The starting design is a 94-residue minibinder made of helices and connecting loops, and modelling cannot say with confidence how it sits on its target, a pyridoxamine 5'-phosphate oxidase-related, FMN-binding protein from Thermodesulfobacteriota. All structures and effects on binding here are computational judgments from a structure prediction model, not measurements.

Target sequence: MDSAQLEAYFRDTTGSGILSTASSDGRVNSALYAKPRFFEDGSVAFIMLDRLSHHYVTSNPHAAYLFLEDAEGYRGVRLHLRKLREERNTPRIEELLTESGRGYVGNKDRYLVFFAIEQVLPLVSPAQDTTS

Starting binder: SPDFAFLNLDVEEPDLEILAALFRRGARFLRRDVREGRVSPRRRRQYARLARRWARLAREAAAALASDDSPEEKRRKFERALAEHEEIVRELNQ

Predicted complex (target, then binder):
Amino acid sequence: MDSAQLEAYFRDTTGSGILSTASSDGRVNSALYAKPRFFEDGSVAFIMLDRLSHHYVTSNPHAAYLFLEDAEGYRGVRLHLRKLREERNTPRIEELLTESGRGYVGNKDRYLVFFAIEQVLPLVSPAQDTTS
Amino acid sequence: SPDFAFLNLDVEEPDLEILAALFRRGARFLRRDVREGRVSPRRRRQYARLARRWARLAREAAAALASDDSPEEKRRKFERALAEHEEIVRELNQ
């Protein structure tokens, strides 16, 4: 599944997402995250507060995004991600929050953290076959 | 159940669409466990009640997302929905 197909998939599919991150020594964190935003260079991004997920990706660029579809069963995708860059408190972040219909939380620091997609896997292995 | 209770997930800026989907799955999961006899009789009524709460929260989140509410009003509804969700999770973990 290429980036354009994946963007269409998220656009057309309701569900719940979980982003997992790790510290440099391997301590893990998981948190609920909205669907990723897609950019022209093929990267995806998440808006993060200055909390554990952001702290972890600052020292360890690897992350995983698990998306569970709202349909019956356990359909979805897993994204293996590597951090590329970030923005802090830019007007683009405010525009993205407004466009998504998410509530604005006021004066908190917000980061738009960009990732390369290293792998796309099904959520549940239908035949234990992945295209790693 | 494994979809929500055991993770005790921290919520970092999810949108109302994701919350609605999360709540719908929670309701479906509790209803399935009751329907399939996977819960004790004592917990059966609890699961049914909590499933109804999650279903209501899902409808309210979806309605808020589709509304002409201001960004501030959507934020309030998001916060209220999340707080009720946390109450449901706490009760399931008792």
């Amino acid at each position: 599944m290429d980036s354009a197909q994946l963007e269409a998939y998220f656009r057309d599919t309701t569900g719940s997402g979980i982003l997992s991150t790790a510290s440099s020594d391997g301590r893990v964190n998981s948190a609920l995250y909205a669907k990723p935003r897609f950019f022209e260079d093929g990267s995806v991004a998440f808006i993060m507060l200055d909390r554990l997920s952001h702290h972890y990706v600052t020292s360890n660029p690897h992350a995983a995004y698990l998306f569970l579809e709202d349909a019956e069963g356990y359909r979805g995708v897993r994204l293996h991600l590597r951090k590329l860059r970030e923005e802090r408190n830019t007007p683009r972040i405010e525009e993205l929050l407004t466009e998504s219909g998410r509530g604005y939380v006021g004066n908190k620091d917000r980061y738009l953290v960009f990732f390369a997609i290293e792998q796309v896997l099904p959520l549940v292995s239908p035949a234990q076959d992945t295209t790693s | 159940s494994p979809d929500f209770a055991f993770l005790n997930l921290d919520v970092e800026e999810p949108d109302l669409e994701i919350l609605a989907a999360l709540f719908r799955r929670g309701a479906r999961f509790l209803r399935r466990d009751v329907r399939e006899g996977r819960v004790s009789p004592r917990r059966r009524r609890q699961y049914a009640r909590l499933a109804r709460r999650w279903a209501r929260l899902a409808r309210e989140a979806a309605a808020a997302l589709a509304s002409d509410d201001s960004p501030e009003e959507k934020r309030r509804k998001f916060e209220r929905a999340l707080a009720e969700h946390e109450e449901i999770v706490r009760e399931l973990n008792q």

Each candidate carries mutations in the binder and is compared with the baseline, the best design up to that point.

## Tyrosine at 25

What does tyrosine in place of Arg25 do in helix 2?

Prediction: The mutation is computed to be unfavorable. Neither design has a reliable placement, so contacts cannot explain why.

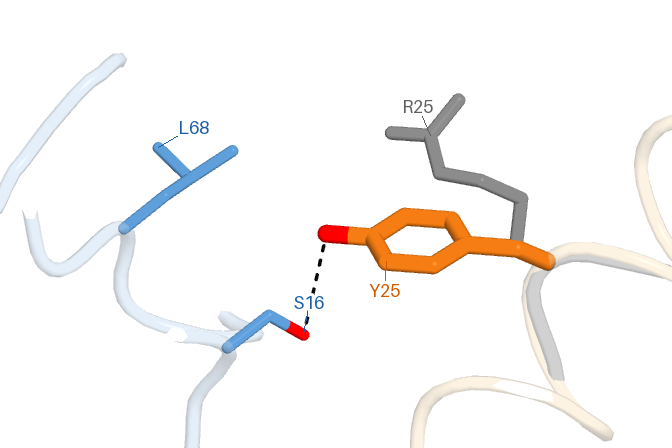
Tyrosine (orange) in place of Arg25 (gray), with target Ser16 and Leu68 (blue) and the old binder overlaid on the new pose. In every panel, a dashed line is a polar contact in that particular model; the text goes by what most predictions agree on, which may be fewer bonds.

## Methionine at 12

How does methionine in place of Glu12 fare in the loop after helix 1?

Prediction: The calculation disfavors it. The binder's position remains uncertain, leaving no trustworthy contacts to interpret.

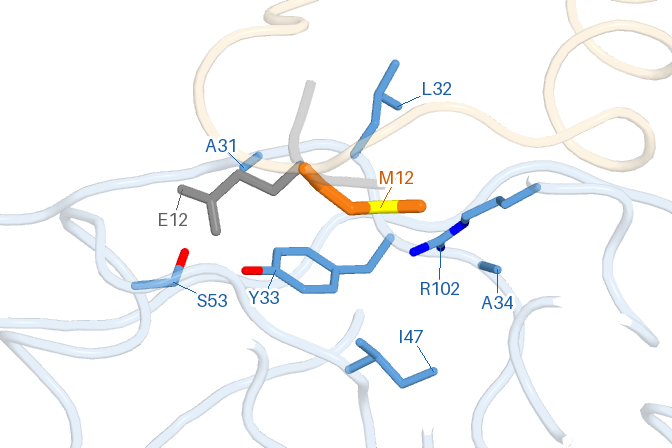
Methionine in place of Glu12, near target Ala31, Tyr33 and Ser53.

## Glycine at 15

What about glycine in place of Asp15, in the same loop?

Prediction: It is predicted to diminish binding. Glycine generally makes loops more flexible, but without a settled pose the cause stays open.

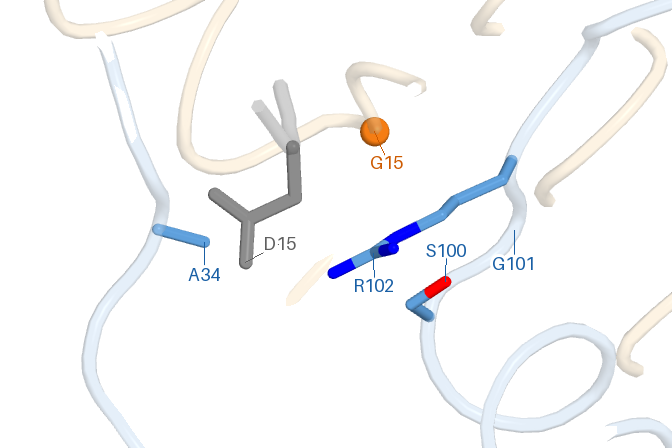
Glycine in place of Asp15, near target Ala34, Ser100 and Arg102.

## Threonine at 18

What happens with threonine in place of Ile18 in helix 2?

Prediction: This candidate is favored by the calculation and becomes the baseline. The binder now has a well-defined pose, with Thr18 resting against target Ser16 and hydrogen bonding to it through the backbone. A smaller, polar side chain may fit beside this target strand more easily than isoleucine.

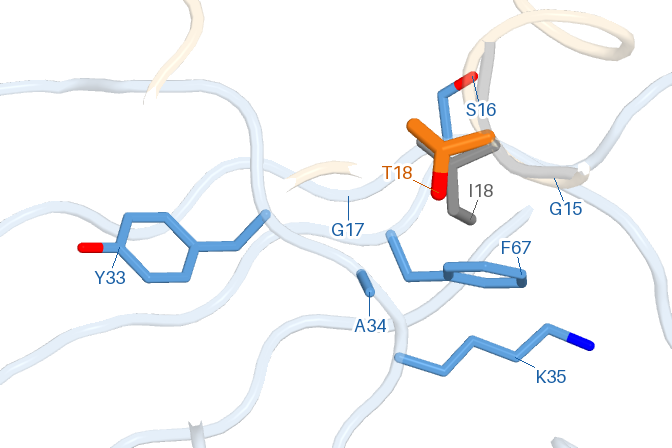
Threonine in place of Ile18, near target Ser16, Ala34 and Lys35.

## Isoleucine at 15

How does the loop respond to isoleucine in place of Asp15?

Prediction: The mutation is predicted to be deleterious. Either residue touches target Ala34 and Arg102, but binder Glu12 and Glu13 lose their backbone hydrogen bonds to the target's Leu32 to Ala34 stretch. Since glycine is also disfavored, aspartate may help shape the loop.

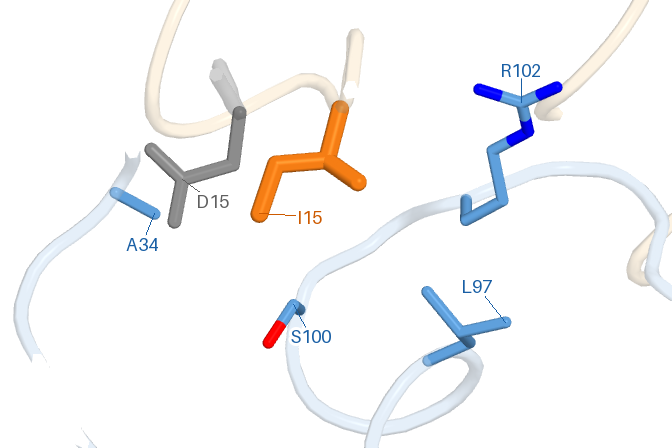
Isoleucine in place of Asp15, near target Ala34 and Arg102.

## Phenylalanine at 12, lysine at 28

What follows from phenylalanine in place of Glu12 together with lysine in place of Arg28?

Prediction: The pair is strongly disfavored by the calculation, and the pose becomes uncertain. In the baseline, Glu12 hydrogen bonds to target Tyr33 and Ser53, while Arg28 on helix 2 forms a salt bridge with target Asp70. Disturbing either site could be responsible.

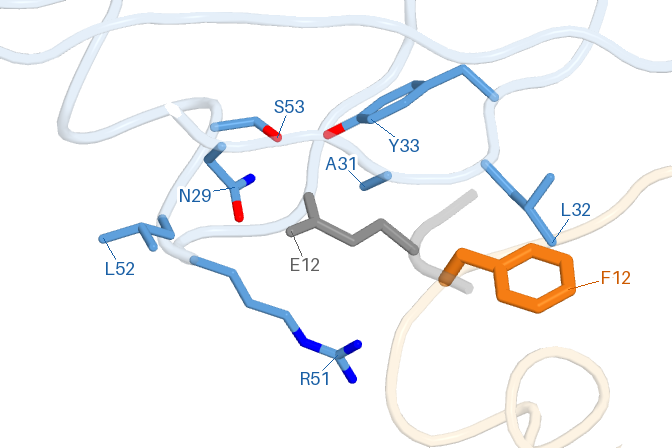
Phenylalanine in place of Glu12, near target Ala31, Tyr33 and Ser53.

## Valine at 25

What is the effect of valine in place of Arg25?

Prediction: It is predicted to diminish binding sharply, and the binder loses its clear placement. Arg25 lies against target Leu68 and hydrogen bonds to the target backbone at Glu69, Ala71 and Gly73. Neither valine nor the earlier tyrosine combines arginine's reach with several hydrogen bond donors, which may explain both results.

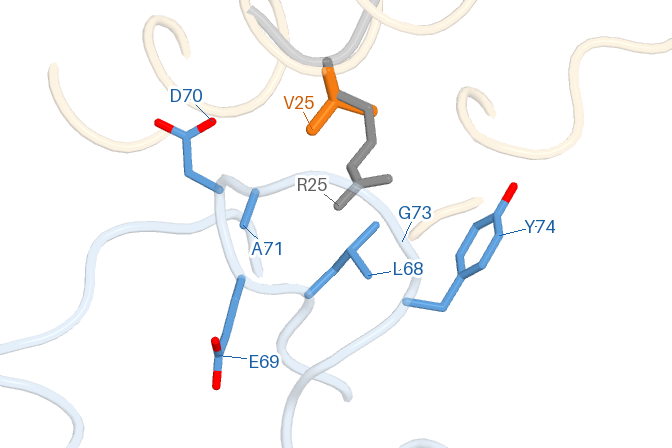
Valine in place of Arg25, overlaid on the earlier design's pose, with target Leu68, Glu69, Ala71 and Gly73.

## Glutamate at 75

What does a charge reversal in helix 4, glutamate in place of Arg75, do?

Prediction: It is computed to be favorable and is carried forward. Arginine merely rests on target Gly103. Glutamate keeps that contact, hydrogen bonds to the same residue's backbone and forms a salt bridge with target Arg102. A negative charge plausibly suits this arginine-bearing loop better than another positive one.

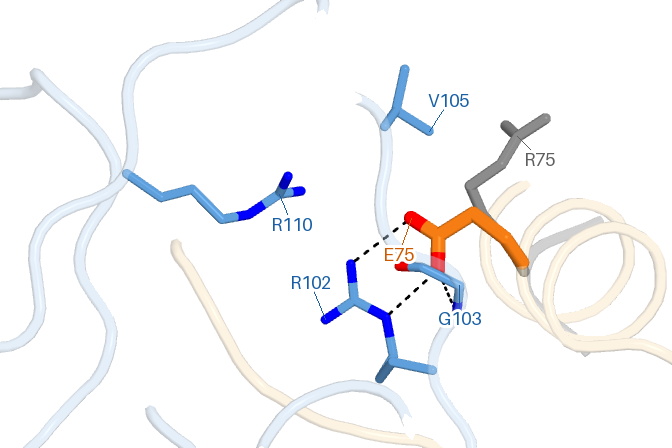
Glutamate in place of Arg75, near target Arg102 and Gly103.

## Glutamine at 12

How does glutamine in place of Glu12 compare?

Prediction: The mutation is predicted to be neutral, so Glu12 stays. Glutamine retains the packing against target Ala31 and Tyr33 and the backbone bond to Leu32, but drops the hydrogen bonds to Tyr33 and Ser53. Given the methionine result, a polar side chain of this shape may matter more than its charge.

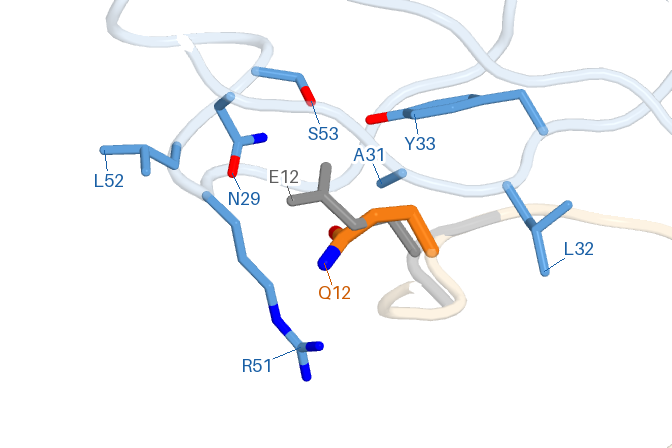
Glutamine in place of Glu12, near target Leu32, Tyr33 and Ser53.

## Glutamate at 28, glutamine at 78

What comes of pairing glutamate in place of Arg28 with glutamine in place of Phe78?

Prediction: Together they are computed to be highly unfavorable. Position 28 loses its salt bridge to target Asp70, which probably repels glutamate. In helix 4, Gln78 only grazes target Arg102, where the phenylalanine ring had packed. The two losses cannot be weighed separately.

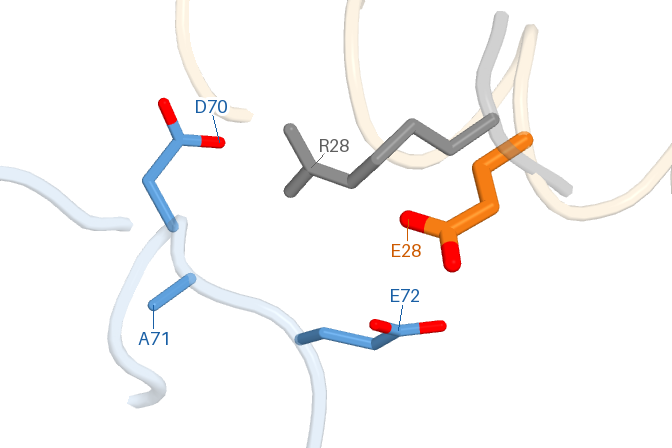
Glutamate in place of Arg28, near target Asp70, Ala71 and Glu72.

## Phenylalanine at 21

How does helix 2 take phenylalanine in place of Ala21?

Prediction: The calculation strongly disfavors it, and no dependable pose remains. Alanine sits against target Gly15 and Asp70, where there is probably too little room for an aromatic ring.

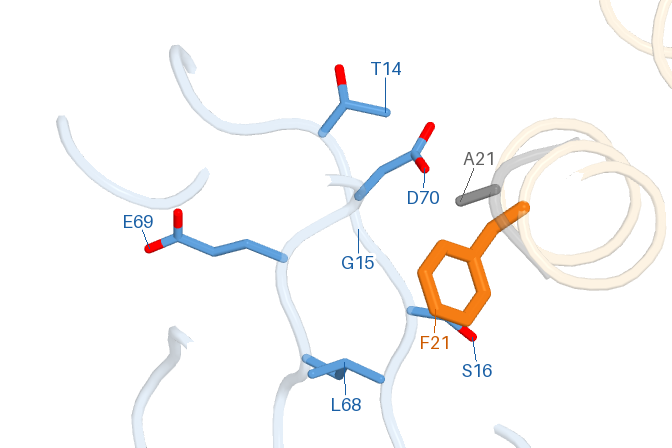
Phenylalanine in place of Ala21, near target Gly15 and Asp70.

## Proline at 10

What does proline in place of Asp10 do in the loop?

Prediction: It is predicted to boost binding greatly and joins the baseline. Both residues make a backbone hydrogen bond with target Leu32, so the direct contact does not explain the gain. Proline may stiffen the loop in a shape suited to the target strand. Elsewhere, binder Asp3 gains a hydrogen bond to target Tyr74.

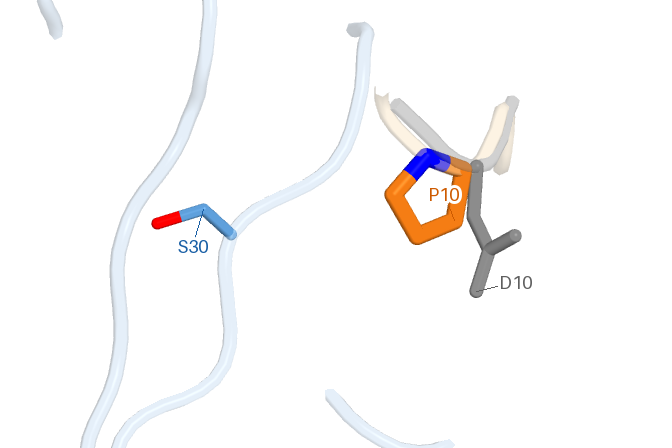
Proline in place of Asp10, near target Ser30.

## Serine at 18

What changes with serine in place of Thr18?

Prediction: The computed effect is about neutral, and Thr18 is kept. Serine preserves the backbone hydrogen bond to target Ser16 while giving up packing against Ser16 and Leu32. Being small and polar appears to be enough here.

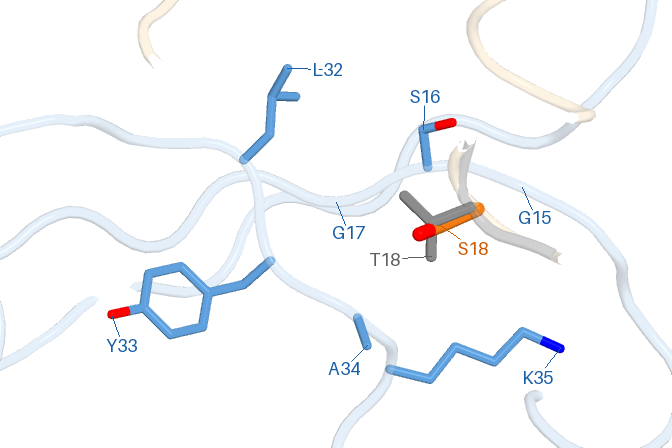
Serine in place of Thr18, near target Ser16 and Leu32.

## Aspartate at 13

How does aspartate in place of Glu13 fare in the loop?

Prediction: This mutation is disfavored by the calculation. The backbone bonds to target Leu32 and Ala34 survive, as does the salt bridge to Arg102, but contact with target Met48 and Leu49 disappears. Glutamate's extra methylene seems to supply useful reach.

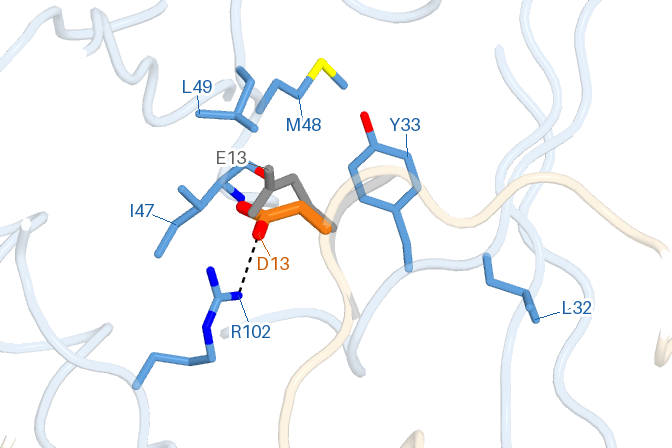
Aspartate in place of Glu13, near target Met48, Leu49 and Arg102.

## Leucine at 6, serine at 14

What results from leucine in place of Phe6, in helix 1, plus serine in place of Pro14, in the loop?

Prediction: The combination is predicted to be beneficial, and both mutations are kept. Phenylalanine touches target Ser16, Ile18 and Leu68, whereas leucine meets Ile18 and Leu32. Ser14 keeps the backbone bond to target Arg102 but loses proline's contact with Leu32. Binder Leu9 now reaches target Ser30 and Leu32, suggesting that the segment settles more snugly, though neither mutation can be credited alone.

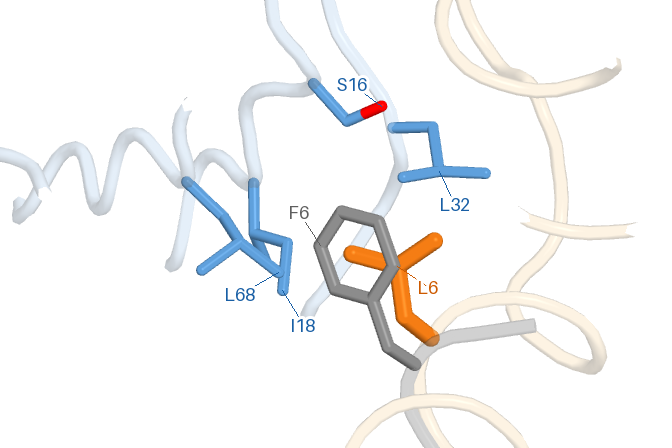
Leucine in place of Phe6, near target Ser16, Ile18, Leu32 and Leu68.

## Tryptophan at 6, threonine at 71

What about tryptophan in place of Leu6 alongside threonine in place of Pro71?

Prediction: The pair is predicted to be strongly deleterious. Tryptophan adds contacts with target Ser16, Leu66 and Leu68, but binder Pro2 loses touch with target Tyr74. In helix 4, Thr71 only brushes the target loop where proline rested on Gly103. The bulky ring may displace helix 1, or losing proline may loosen helix 4; this candidate cannot distinguish the two.

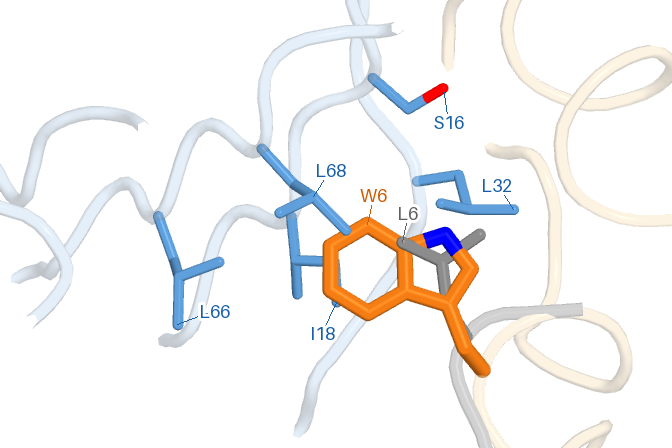
Tryptophan in place of Leu6, near target Ile18, Leu32, Leu66 and Leu68.

## What the predictions favor

The best design overall carries leucine in place of Phe6, proline in place of Asp10, serine in place of Pro14, threonine in place of Ile18 and glutamate in place of Arg75. It is computed to be far more favorable than the start, with a confidently modelled interface.

Final binder: SPDFALLNLPVEESDLETLAALFRRGARFLRRDVREGRVSPRRRRQYARLARRWARLAREAAAALASDDSPEEKERKFERALAEHEEIVRELNQ

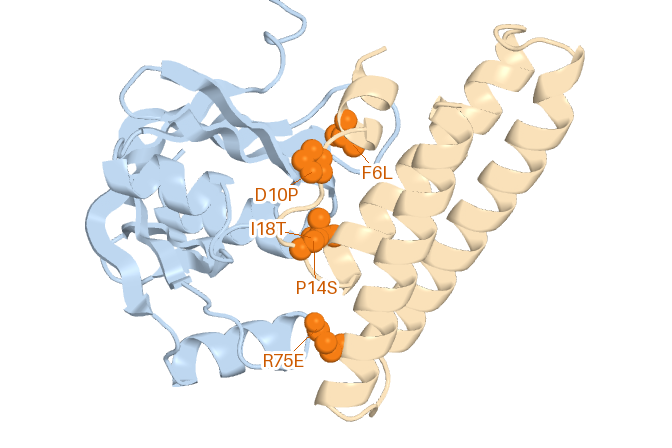
The final complex, with the target pale blue, the binder pale orange and side chains that differ from the start as orange spheres.

The predictions favor a binder loop whose backbone, at positions 10, 12 and 13, pairs with target Leu32 and Ala34. That loop does best with proline at 10, glutamate or glutamine at 12, glutamate at 13 and aspartate at 15. Beside it, binder leucines at 6 and 9 cover the target's hydrophobic Ile18 and Leu32, with Leu6 favored in combination with Ser14.

On helix 2, the calculations prefer a small polar residue at 18, alanine at 21, and arginines at 25 and 28 to engage the target's Asp70 and the backbone around it. On helix 4, they favor glutamate at 75 facing target Arg102, in a design that also retains Pro71 and Phe78.

They argue against bulk at 21, a shorter acid at 13, glycine or isoleucine at 15, and tyrosine or valine at 25. Aromatic residues at 12, tryptophan at 6 and replacements for Arg28 also look risky, although that evidence comes only from paired mutations.